User: My target is bovine SAP18, a histone deacetylase complex subunit: AVESRVTQEEIKKEPEKPIDREKTCPLLLRVFTTNNGRHHRMDEFSRGNVPSSELQIYTWMDATLKELTSLVKEVYPEARKKGTHFNFAIVFTDLKRPGYRVKEIGSTMSGRKGTDDSMTLQSQKFQIGDYLDIAITPPNRAPPTSGRMRPY

My starting minibinder is: SEELRKRLQRKAHRFLRRRIHMEVSLGEVFVDFIRDDDGNYFAWVRTKAGDRFIFLFQDGRLVGLALIEPQ

Predicted complex (target, then binder):
Amino acid sequence: AVESRVTQEEIKKEPEKPIDREKTCPLLLRVFTTNNGRHHRMDEFSRGNVPSSELQIYTWMDATLKELTSLVKEVYPEARKKGTHFNFAIVFTDLKRPGYRVKEIGSTMSGRKGTDDSMTLQSQKFQIGDYLDIAITPPNRAPPTSGRMRPY
Amino acid sequence: SEELRKRLQRKAHRFLRRRIHMEVSLGEVFVDFIRDDDGNYFAWVRTKAGDRFIFLFQDGRLVGLALIEPQ
Repeated sequence: AVESRVTQEEIKKEPEKPIDREKTCPLLLRVFTTNNGRHHRMDEFSRGNVPSSELQIYTWMDATLKELTSLVKEVYPEARKKGTHFNFAIVFTDLKRPGYRVKEIGSTMSGRKGTDDSMTLQSQKFQIGDYLDIAITPPNRAPPTSGRMRPY
Repeated sequence: SEELRKRLQRKAHRFLRRRIHMEVSLGEVFVDFIRDDDGNYFAWVRTKAGDRFIFLFQDGRLVGLALIEPQ
């Protein structure tokens, strides 16, 4: 093996452990989406019951939010509109409490680069058996036509 | 190109058989694709049995795939 001259400057960024996708079994990621900017209520998740919006994605733990957004946009073409916002959350359970909980992890936007684009599932401690919930907020639309806004 | 489509078909077929364990022959896998502005390929893949998938390829590598409810 070639001995590299590793300096502190070359190691100052601690990279994530690389995943060799050719040698690593992909995980089945169960994704749920909304189109109103709100995550599903946690009581919609229980043993044997999940929201009806399930999208199943095979991918790897080093999948980024940008990569996941790209797949979701191809499934739901309306989400390709520039300015569409994607809020990602991990839905999980733990041994100490019954029921599912949600942890928001980051967000992306169609047509705009963002700081969370390179965030990975593994960096957020996603575990096999967790779900991914994506709250999709459509972009602002043309101003409403007359009579469509109601004060209540 | 037809050469790219056939390459994507073989990659999709291999993945479906080896990693998803689907009983499908190469001739039962149909691929159509589009290239986006960033150089990604989205391959719309369907099987003779009606299963449908979207594969995302970046730099020639499979990034992931989404399953679409079968017909």

Where do they meet?

Model: The binder's fourth strand pairs with target strand L55 to T59, its sheet covers the target helix spanning K66 to V75, and its helix meets target loop R21 to P26. All structures and binding effects here come from prediction, not laboratory measurement.

User: Would V63P+L65V be a gain or a loss for binding?

Model: A predicted loss, so the start remains the working design. Binder position 63 loses its backbone hydrogen bonds to target R21 and T59, position 65 stops pairing with target Y58, and the binder shifts. Proline, lacking an amide hydrogen, probably disrupts the strand, though neither swap is isolated.

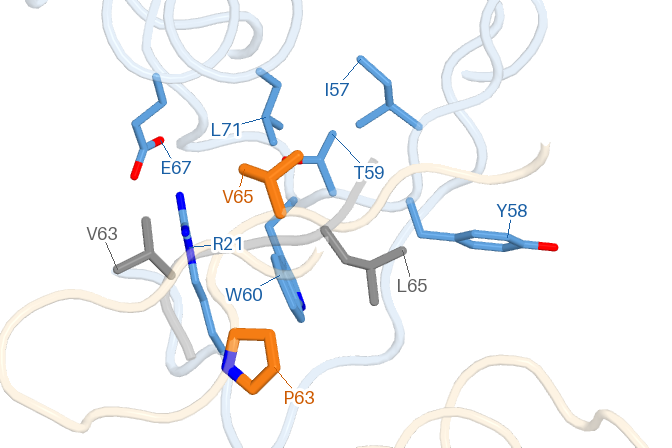
V63P+L65V near target R21, Y58 and T59, with the old binder overlaid on the new pose, old side chains gray, new ones orange and target residues blue. These views use one predicted model apiece and draw its polar contacts as dashes; the text counts only contacts that most of the models share.

User: Does L62I+G64A damage the interface?

Model: No, predicted binding improves greatly, and this becomes the working design. Both new residues only graze the target, but binder F42, I54 and A66 gain contact with target L71 as binder L56 loses it. Alanine may steady the strand and help seat the sheet.

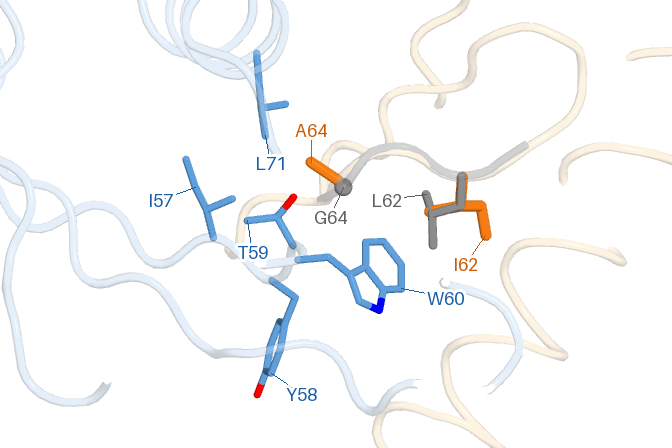
L62I+G64A near target Y58, W60 and L71.

User: How does D38Q+I54N change affinity?

Model: It is predicted to fall sharply. Binder Q38 loses the salt bridge to target K66. Binder N54 hydrogen-bonds to the backbone of target E74 but gives up packing against L71, E74 and V75. A polar amide probably suits that largely hydrophobic patch poorly.

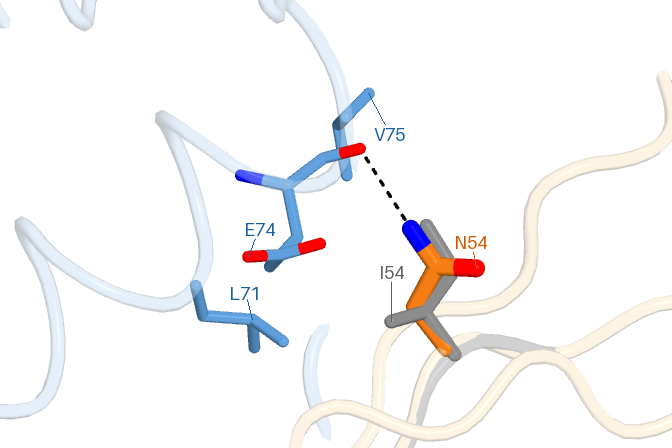
I54N near target L71, E74 and V75.

User: Is A64V+L65I a gain or a loss?

Model: A large predicted loss. Binder L65 pairs with target Y58 in the working design, but the mutant cannot be placed reliably, so contacts offer no explanation.

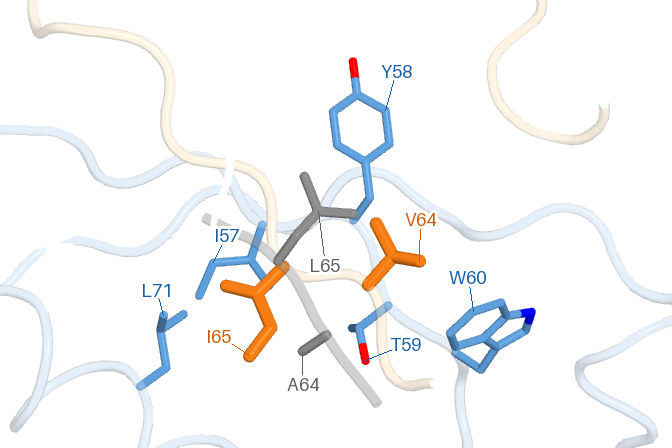
A64V+L65I near target I57, Y58 and L71.

User: Does L56R+Q58Y+L65I harm binding?

Model: No, binding is expected to hold, and the working design stays. Binder positions 56 and 58 lose touch with target E67, while binder R35 gains a salt bridge to target E74. Binder I65 keeps the backbone bond to target Y58, so isoleucine can fit there.

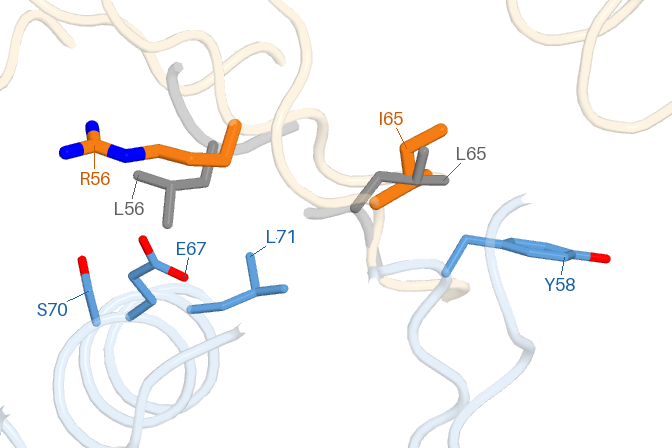
L56R and L65I near target Y58, E67 and L71.

User: What does F42N+W44R do to affinity?

Model: It lowers predicted affinity greatly. Both new residues hydrogen-bond to target E74, but the phenylalanine's contacts with target S70 and L71 vanish, and binder R44 sits near the like-charged target R80. Lost aromatic packing and repulsion may both contribute.

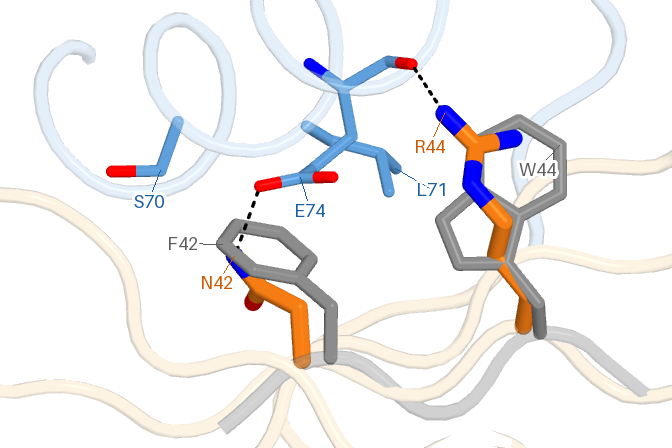
F42N+W44R near target S70, L71 and E74.

User: Would D38G+A64V be a gain or a loss?

Model: Neither, by prediction, so it is not kept. The salt bridge to target K66 goes, while binder V64 pairs with target Y58 and binder R35 bridges to target E74. Since A64V and L65I are tolerated in separate mutants, their joint loss may stem from combining them.

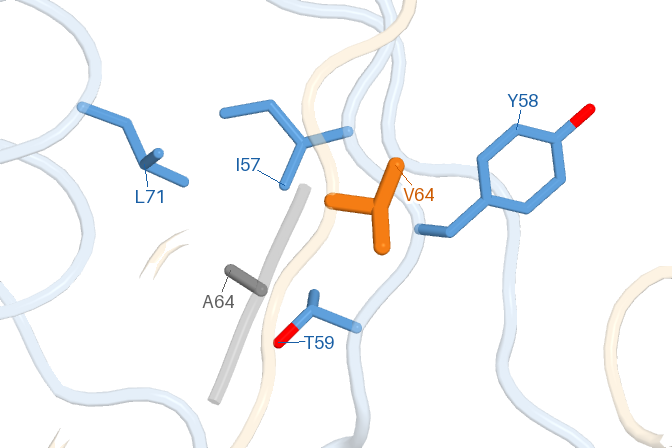
A64V near target I57, Y58 and L71.

User: Can you tell me whether I20L+L65V+A66Y damages the interface?

Model: Yes, predicted binding suffers badly. No dependable pose emerges to compare with the old contacts at target Y58 and L71. Tyrosine may be too bulky where binder A66 meets target L71, but that is conjecture.

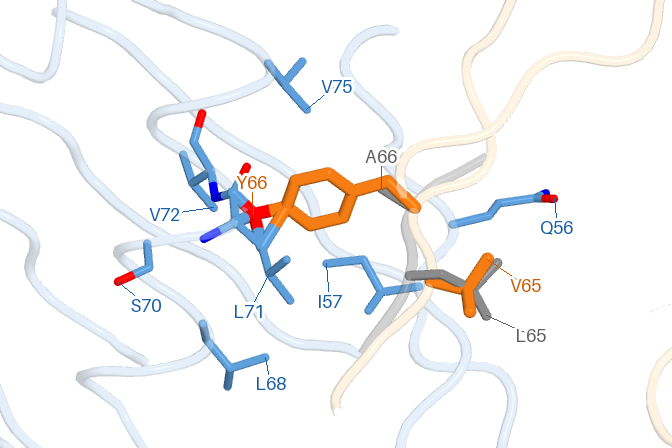
L65V and A66Y near target I57, L71 and V75.

User: How does N40T+F42K affect affinity?

Model: Computed affinity drops steeply. Binder T40 loses the hydrogen bond to target S70. Binder K42 forms a salt bridge with target E74 but no longer covers S70 and L71. Again, a polar contact seems a poor substitute for the ring.

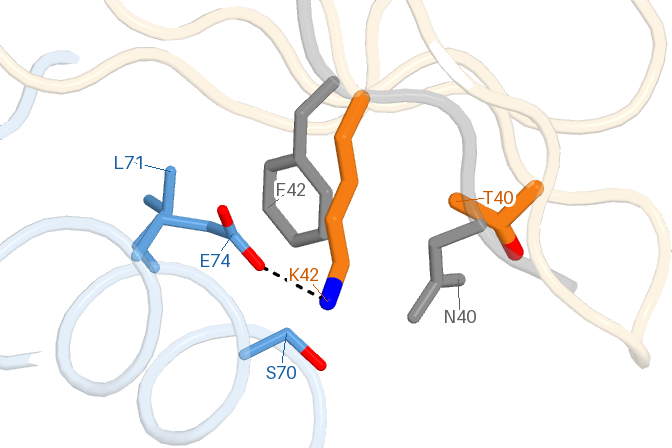
N40T+F42K near target S70, L71 and E74.

User: Is Q58H+L65M a gain or a loss?

Model: Neither is predicted, and the working design stands. Binder M65 keeps leucine's backbone bond and packing with target Y58, while binder position 58 gives up only a glancing contact with target E67.

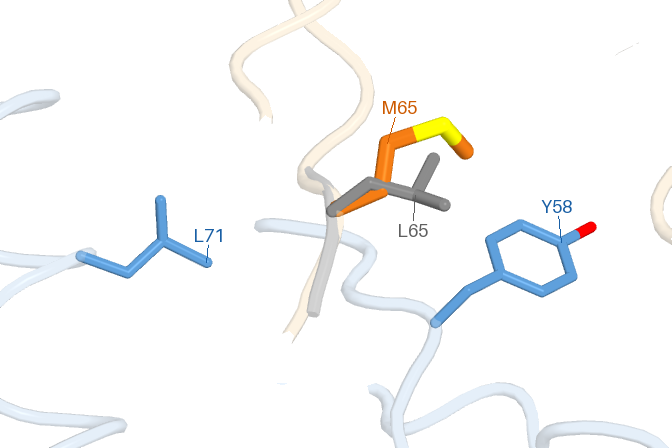
L65M near target Y58 and L71.

User: Does R19W+L65V weaken the interface?

Model: No, modelled binding benefits, and both swaps join the working design. Binder R19's hydrogen bonds to the target backbone at R21 and T24 give way to tryptophan lying along K23, T24, C25 and P26. Binder V65 still pairs with target Y58, and binder F15 gains contact with target P26 and Y58. The broad ring plausibly suits this loop, though the swaps share the credit.

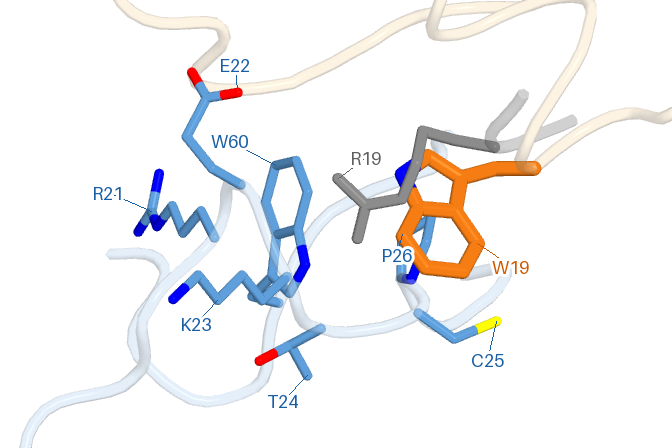
R19W near target K23, T24, C25 and P26.

User: How does W44H+A66L change affinity?

Model: Predicted affinity stays about level, so neither is kept. Binder H44 preserves tryptophan's hydrogen bond and packing with target E74. Binder L66 reaches beyond target L71 to L55, I57 and V75, but binder I54 loses target V75 and the salt bridge to target K66 breaks, perhaps offsetting that.

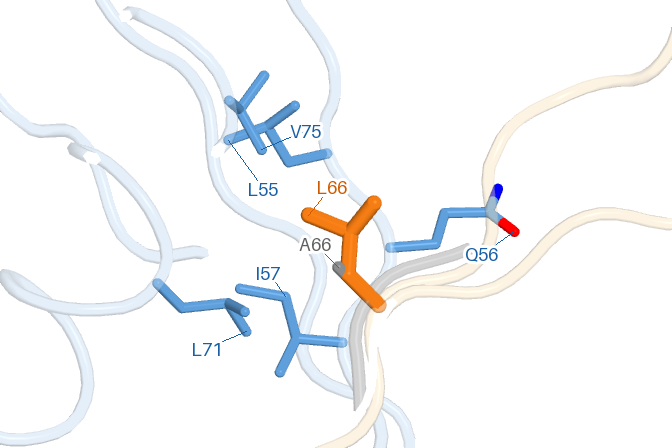
A66L near target L55, I57, L71 and V75.

User: Would I54L+I68L be a gain or a loss?

Model: Neither, as modelled, leaving the working design unchanged. Binder L54 keeps target L71 and E74 but loses V75, which binder position 68 still touches. Both swaps preserve hydrophobic character, which may explain the tolerance.

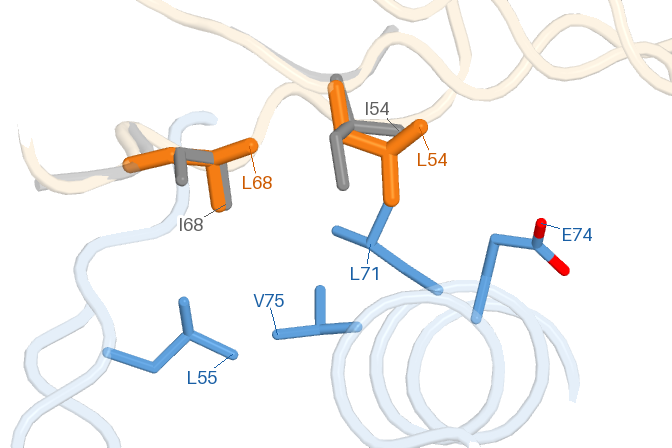
I54L+I68L near target L71, E74 and V75.

User: Does D38E+L67R+I68L hurt binding?

Model: No, predicted binding improves, and all three are carried forward. Binder E38 keeps the salt bridges to target K66 and K73, binder R67 keeps the backbone bond to target Q56 without leucine's packing, and binder L68 still meets target V75. Glutamate's longer reach may help, but the contacts do not explain the gain.

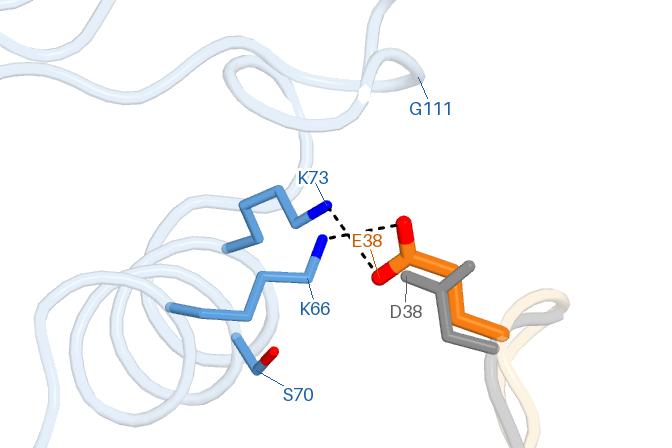
D38E near target K66, S70 and K73.

User: Which design is best overall?

Model: The one carrying R19W+D38E+L62I+G64A+L65V+L67R+I68L, which has a confidently modelled interface and is predicted to bind far better than the start: SEELRKRLQRKAHRFLRRWIHMEVSLGEVFVDFIRDDEGNYFAWVRTKAGDRFIFLFQDGRIVAVARLEPQ

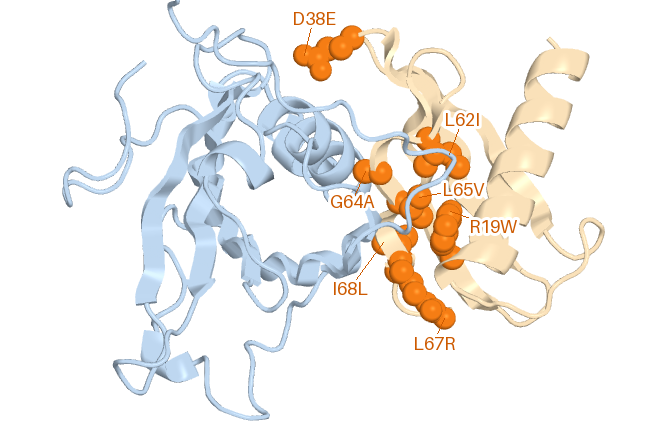
The final complex, with the target pale blue, the binder pale orange and side chains that differ from the start as orange spheres.

User: What does this target want from a binder?

Model: The predictions favor a strand whose backbone at positions 63, 65 and 67 bonds to target T59, Y58 and Q56. Side chains at 65 and 67 can vary, probably because the backbone does the pairing. Binder I62 with A64 is favored, as is W19 against the target loop together with V65.

Over the target helix, they favor an aromatic at binder position 42, aliphatic residues at 54, 66 and 68, a hydrogen-bonding ring at 44 facing target E74, and possibly glutamate at 38 near the target lysines.

They disfavor mutants with proline at 63, polar residues at 42 or 54, tyrosine at 66, or V64 alongside I65. Each warning comes from combined swaps, so blame on any single residue remains an inference.